# A minibinder for a bacterial universal stress protein

The target is a universal stress protein, one of a family that helps bacteria endure adverse conditions. All structures and binding outcomes described here come from computation, not measurement.

Target sequence: MFKKILVPVDGSALSHAAGELAADLARQHGAQIIGVYVIDPFPYIGIGEASAVGLQAYLAEAKAAADQALSDLKAVCEARGVPFAGDTIERNVTYEGILETAQAEGCDLIVMGSHGRKGMQALILGSVAQKVLTHAKVPVLVVKPRT

Starting sequence of the 74-residue binder: MLIVREFLDDDGEVERVTLDFPDEGVLFQYDAKTEEGREAGRAMLRIFAIEVENVIVEIEQDGNIITITFIPLN

Co-folded model of the target and the binder:
């Protein structure tokens, strides 16, 4: 059934829960996990003067966060004997990075959290999840907060 | 409980489906126009196991969206 499962990660509790669910499914179906962390390289548009030092510090911190999030997912997969490959990509539109990775890697399922690190409390789904559901060409499994 | 939403295209055929499992905290979307998509939907129903023998079934339609709610009797 599923052979390659894309798991977008961002360090949030929901993305971690999505990773655990995806790894359980992958173990049960003999699938592999492709993890992706999308970095927005231009986060300060509209603040006036940009600083090269500030941008480099932002990118270094983003890379460290990406490495940590992907390492956490890798550990989840290793605990279950599930093959894992992780990648960090740069895109200013997050859902496009997710969908492009799914296509490039030949993923047949996306498993993701309903909200990222900064959830929109007024929304049932965060903007990234909503856009992925709208544009995805493969099935999407979304993990939501339990209430 | 299971909430199924069927999204109809302009010809009245189901083009995509969402399966909402509130007790498990997950939502699954698949393409209903392909056998691969429909099989993925069946697989999710088996994974999250819902007992259909002891449920109330409510059906409503709003425009191009058909909502089918399976409510456990217990």

The site centers on the target's strand V140–V143, flanked by P139 and the tail K144–T147. Around it lie the target's N-terminal M1 and F2, its helical L21, L25, H29 and L133, and its loop residue L125.

The binder's third strand pairs with the target through backbone hydrogen bonds from G25, L27 and Q29. Its helix lies against the neighboring nonpolar surface, and its D20 forms a salt bridge with target K144. Each design makes one swap in the parent, the best binder up to that point, and a swap is carried forward only where stated.

## The pairing strand and the helix

Y30A, in the binder's third strand, leaves the modelled likelihood of binding about the same. Tyrosine only grazes target P139, whereas alanine sits against it, and binder F28 loses contact with target V140. The aromatic ring appears dispensable.

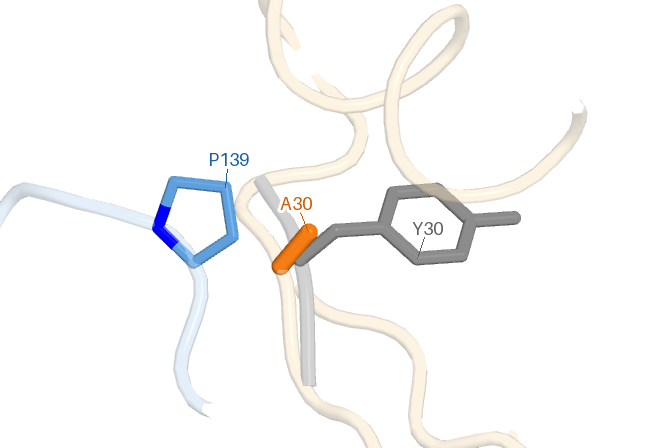
Y30A beside target P139, with the old side chain in gray, the new one in orange and the target in blue. These views use one predicted model apiece and draw its polar contacts as dashes; the text counts only contacts that most of the models share.

A43I, in the helix, makes the design far more likely to bind, by the model. Alanine scarcely reaches target M1, but isoleucine rests against target F2, and binder F48 gains contact with target L21. The larger nonpolar side chain probably fills space beside the target's N-terminus. This design becomes the parent.

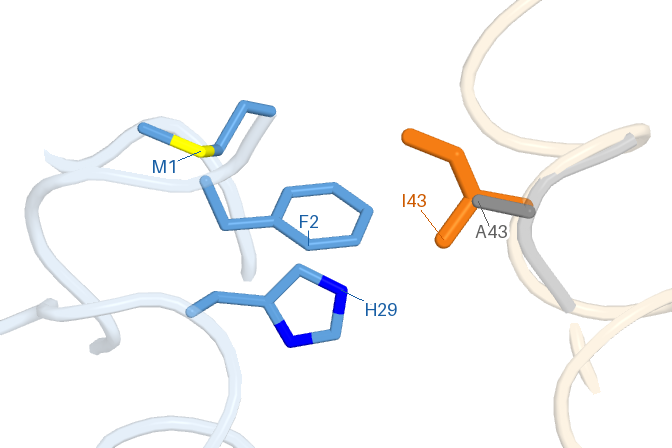
A43I with target M1, F2 and H29.

L27V, in the pairing strand, is disfavored by the calculation. Valine keeps leucine's backbone hydrogen bond to target V142 and its contact with target K144, while binder V26 gains contact with target V143. These contacts do not explain the decline.

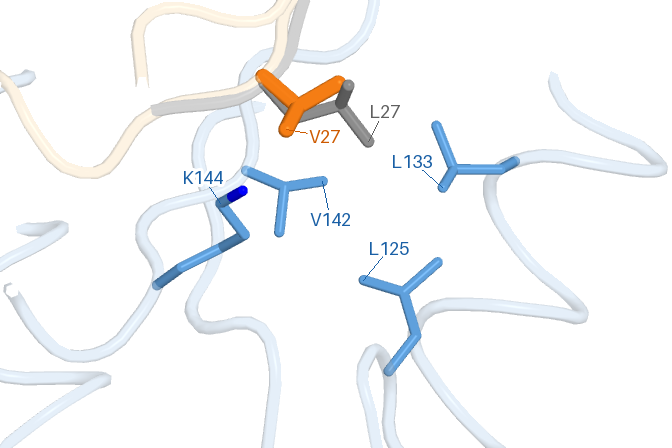
L27V among target L125, L133, V142 and K144.

With Y30G, the model finds binding far less likely. The light touch on target P139 disappears, and binder F28 comes away from target V140 and L141. Since alanine is tolerated here, the likely cause is glycine's flexibility, which can loosen a strand.

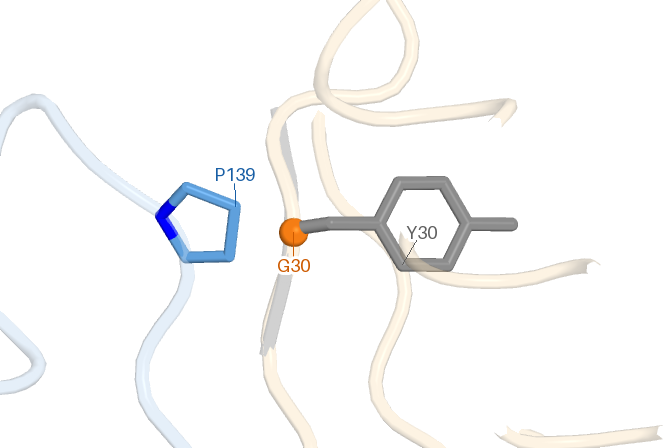
Y30G next to target P139.

## The loop and strand along the target's tail

The calculation favors E24Q, in the loop before the pairing strand. Both side chains merely brush target R146, but their neighbors shift. Binder P22 gains a backbone hydrogen bond with target T147, binder L27 trades target K144 for L133, and binder V26 eases off target L141. Removing the charge may let the loop settle along the tail. The swap joins A43I in the parent.

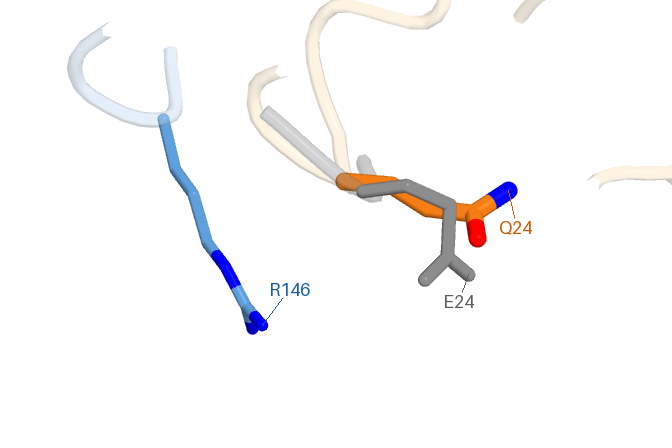
E24Q near target R146.

L27S is strongly disfavored by the calculation. Serine preserves the backbone bond to target V142 but gives up leucine's nonpolar contacts with target L133 and V142, and the bond from binder P22 to target T147 goes too. A small polar side chain probably leaves this greasy patch poorly covered.

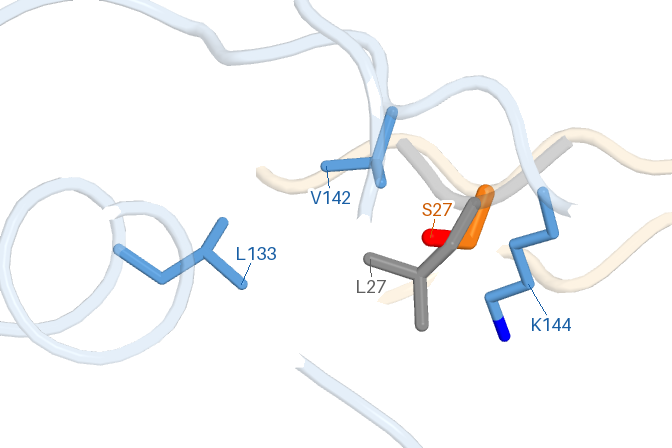
L27S with target L133, V142 and K144.

L27M makes binding less likely, by the model. Methionine reproduces leucine's contacts with target L133 and V142, yet binder P22 again loses its bond to target T147. Methionine and valine cost less than serine, suggesting that nonpolar character matters most and leucine's shape adds to it.

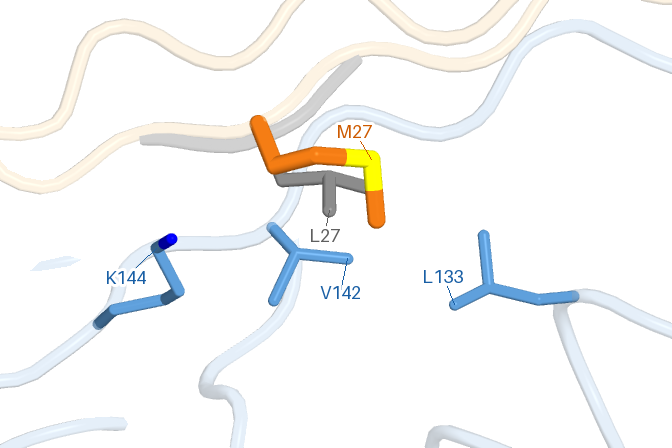
L27M beside target L133, V142 and K144.

The calculation heavily disfavors V26R, one position earlier in the strand. Valine lies just within reach of target L21, L141, V142 and K144. Arginine presses against target L21, while binder L27 shifts from target L133 to K144. A long, charged side chain seems ill suited to this largely nonpolar space.

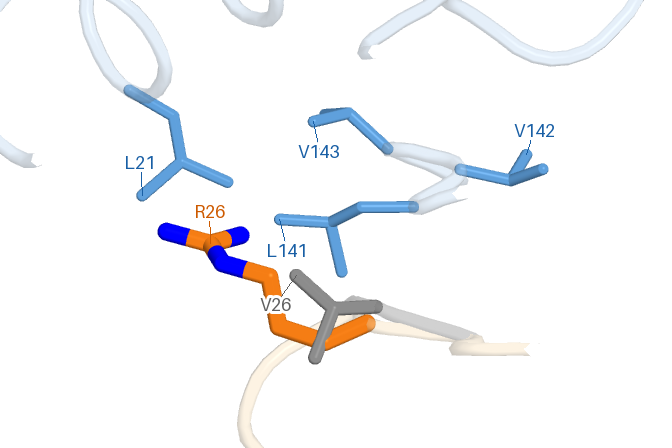
V26R among target L21, L141, V142 and V143.

## The helix face

F48N, in the binder's helix, lowers the modelled likelihood of binding. Phenylalanine lies against target L21, whereas asparagine finds no lasting partner, and binder M44 loses target F2. The ring probably helps seat the helix on the nonpolar surface.

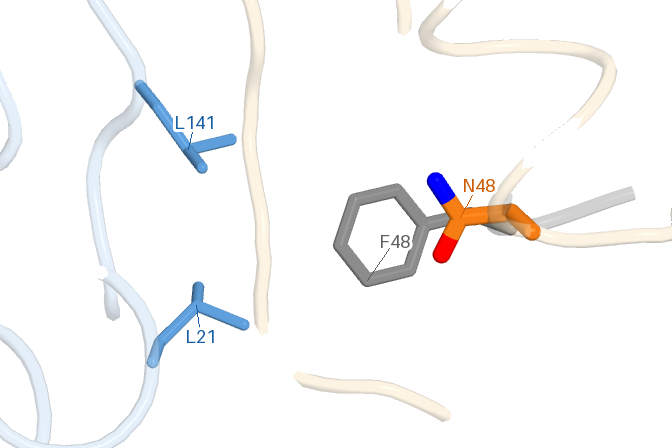
F48N with target L21 and L141.

I43H is disfavored by the calculation. Isoleucine contacts target M1 and F2; histidine keeps M1 but exchanges F2 for target H29, with which it forms a hydrogen bond. Binder A40 also loses target P139. The new polar bond apparently does not repay the lost nonpolar packing.

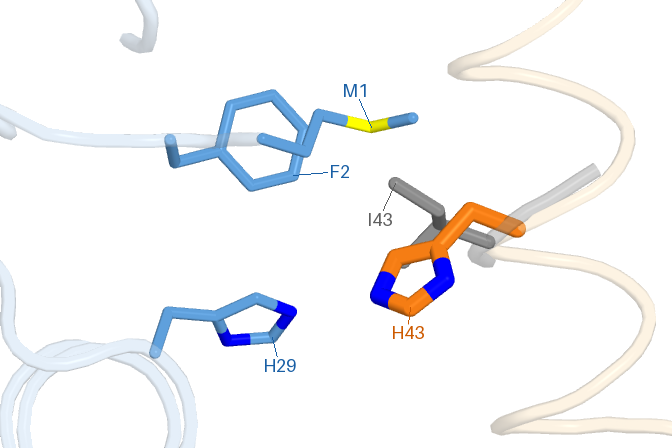
I43H near target M1, F2 and H29.

## The second and third strands and their connecting loop

D20R, in the second strand, leaves the design far less likely to bind, by the model. The salt bridge with target K144 gives way to neighboring positive charges, so repulsion is the probable cause. Binder P22 also loses its bond to target T147, and binder E39 and I43 part from target M1.

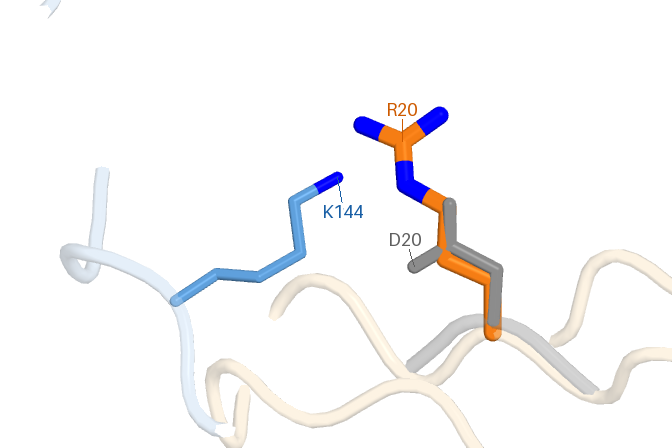
D20R beside target K144.

The calculation strongly disfavors L27D. Leucine lies against target L133 and V142, but with aspartate the binder cannot be placed reliably, so its contacts are unknown. The cost of burying a charge on a nonpolar patch would fit the other swaps at this position.

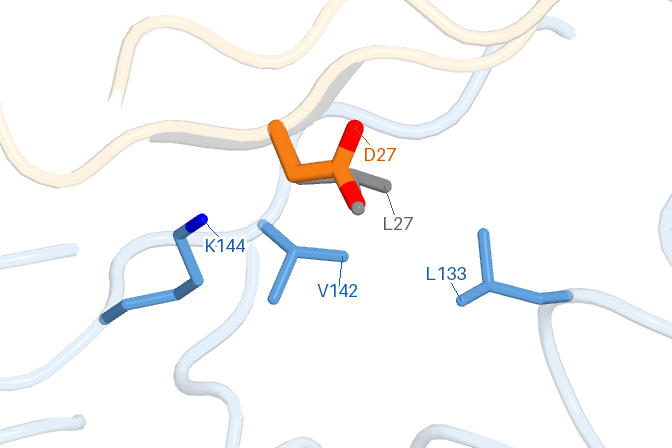
L27D with target L133, V142 and K144.

With R16I, in the second strand, the model finds binding more likely. Neither residue keeps in contact with the target, although binder L27 moves from target L133 to L125. Isoleucine's branched side chain suits strands and may steady the binder's sheet, but the contacts do not establish a cause. The parent now carries A43I, E24Q and R16I.

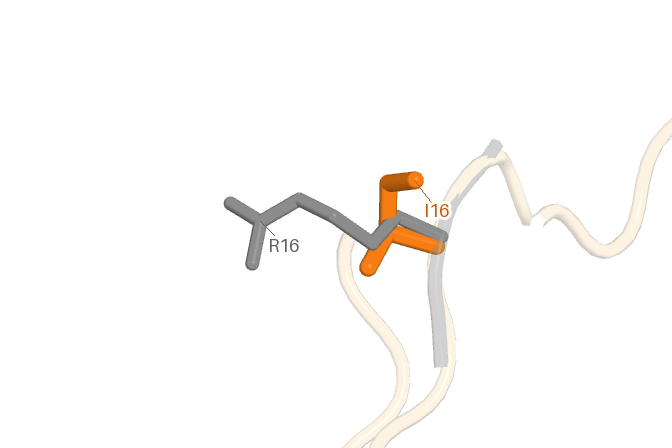
R16I, with no target residue close enough to draw.

Q29L, in the pairing strand, is heavily disfavored by the calculation. Leucine retains the contact with target L133 and the backbone bond to target V140. It cannot, however, make glutamine's side-chain hydrogen bond to the backbone of target L133, which likely accounts for the drop.

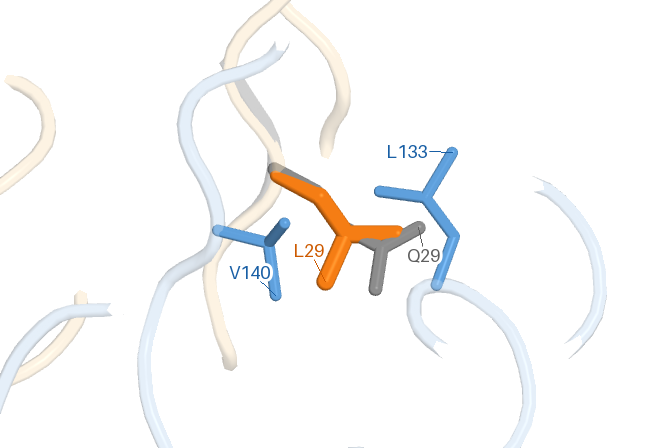
Q29L beside target L133 and V140.

D23E, in the connecting loop, is neither favored nor disfavored to any clear degree. Both acids only skim target R146 and T147, so the extra length seems to matter little.

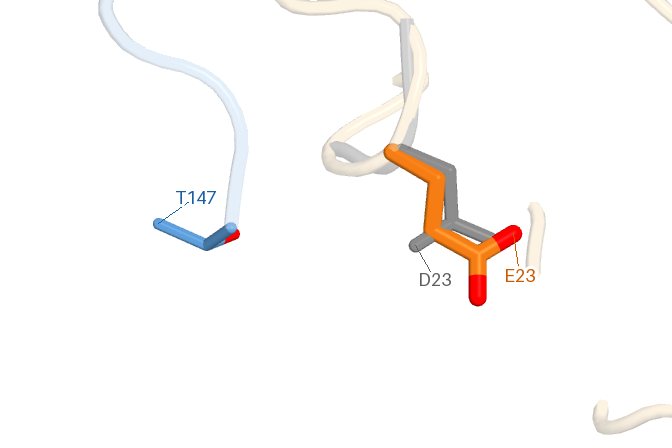
D23E near target T147.

V26Y makes binding far less likely, by the model. Where valine makes only glancing contacts, tyrosine leans on target L21 and V143. Binder Q24 gains contact with target V143 and a hydrogen bond to the backbone of target K144, and binder L27 returns from target L125 to L133. However, binder D20 loses its salt bridge and binder P22 its bond to the tail. As with arginine, bulk here seems to displace neighboring interactions.

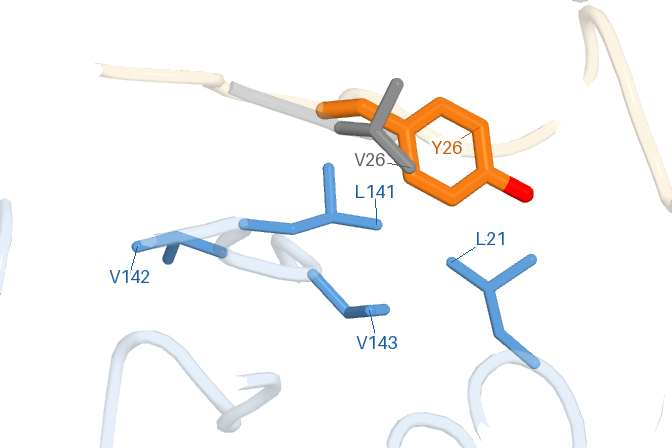
V26Y among target L21, L141, V142 and V143.

## The periphery and the helix

F7I, in the first strand, leaves the design about as likely to bind as its parent, by the model. Neither side chain engages the target. Binder L27 switches from target L125 to L133 and binder Y30 settles against target P139, with no evident net effect.

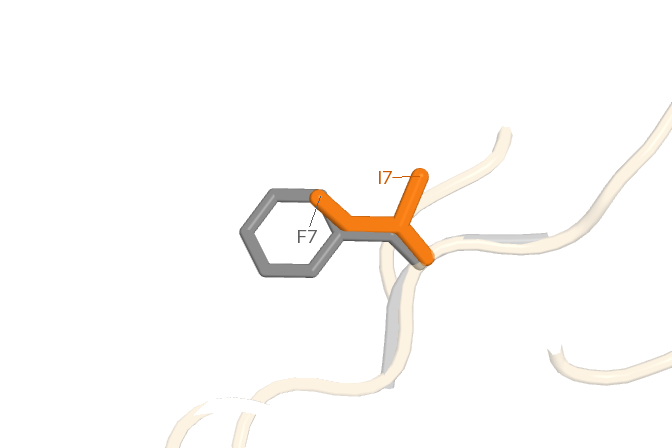
F7I, with no target residue within drawing range.

The calculation strongly disfavors A40M, in the helix. Methionine keeps alanine's contacts with target F2 and P139 and also reaches target L109. Binder L27 trades target L125 for L133 and V142, and binder Y30 meets target P139, but binder I43 and M44 both lose target F2. The longer side chain probably props the helix away from that ring.

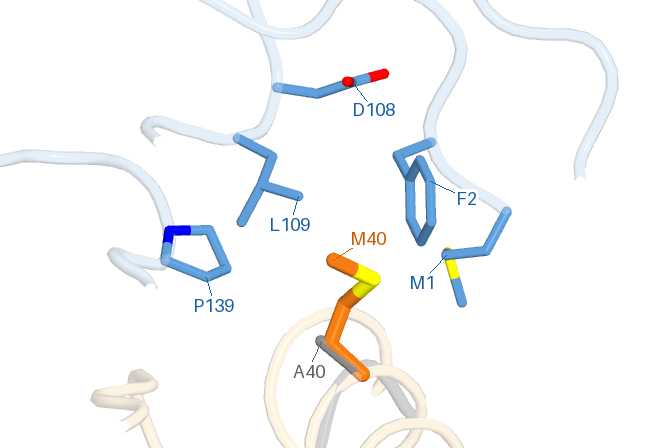
A40M with target M1, F2, D108, L109 and P139.

L73I, in the binder's C-terminal loop, makes no appreciable difference to the calculation. This is consistent with a conservative swap in which neither residue has a lasting contact with the target.

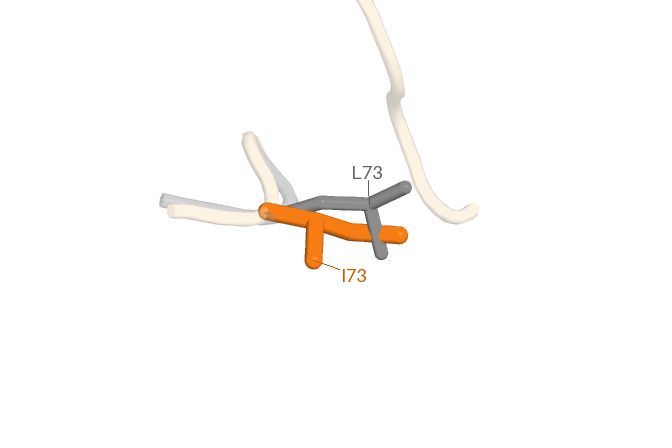
L73I, with no target residue near enough to show.

## The whole interface

The best design combines R16I, E24Q and A43I. By the model it is far more likely to bind than the starting design, and its interface is predicted with confidence.

Final sequence: MLIVREFLDDDGEVEIVTLDFPDQGVLFQYDAKTEEGREAGRIMLRIFAIEVENVIVEIEQDGNIITITFIPLN

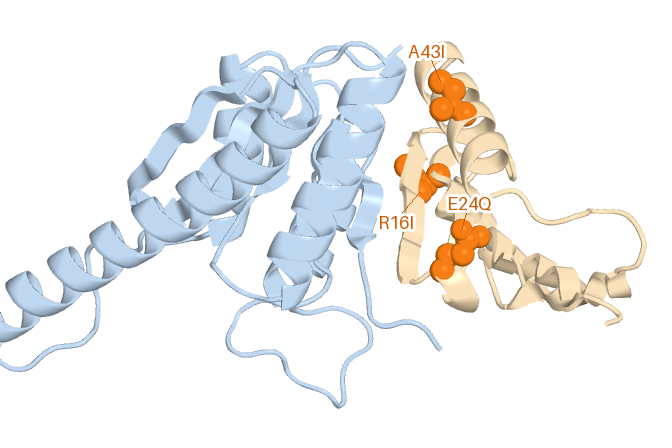
The final complex, with the target in pale blue, the binder in pale orange and the side chains changed by R16I, E24Q and A43I as orange spheres.

The predictions favor a binder that extends the target's sheet, with backbone hydrogen bonds from binder P22, G25, L27 and Q29 to target T147, K144, V142 and V140, respectively. Along the binder's strand, F28 covers target P139–L141, leucine is the best residue tried at 27, and glutamine at 29 supplies a hydrogen bond to the backbone of target L133. Near the tail, the preference is for aspartate at binder position 20, opposite target K144, and for glutamine over glutamate at 24.

On the binder's helix, the predictions favor a small alanine at 40, larger nonpolar residues at 43 and 44 around target F2, and phenylalanine at 48 against target L21. Away from the interface, they prefer isoleucine to arginine at 16.

The choices to avoid in the binder, by the same predictions, are bulk at 26 or 40, a polar or charged residue at 27, polar replacements at 43 or 48, a positive charge at 20, loss of the amide at 29 and glycine at 30.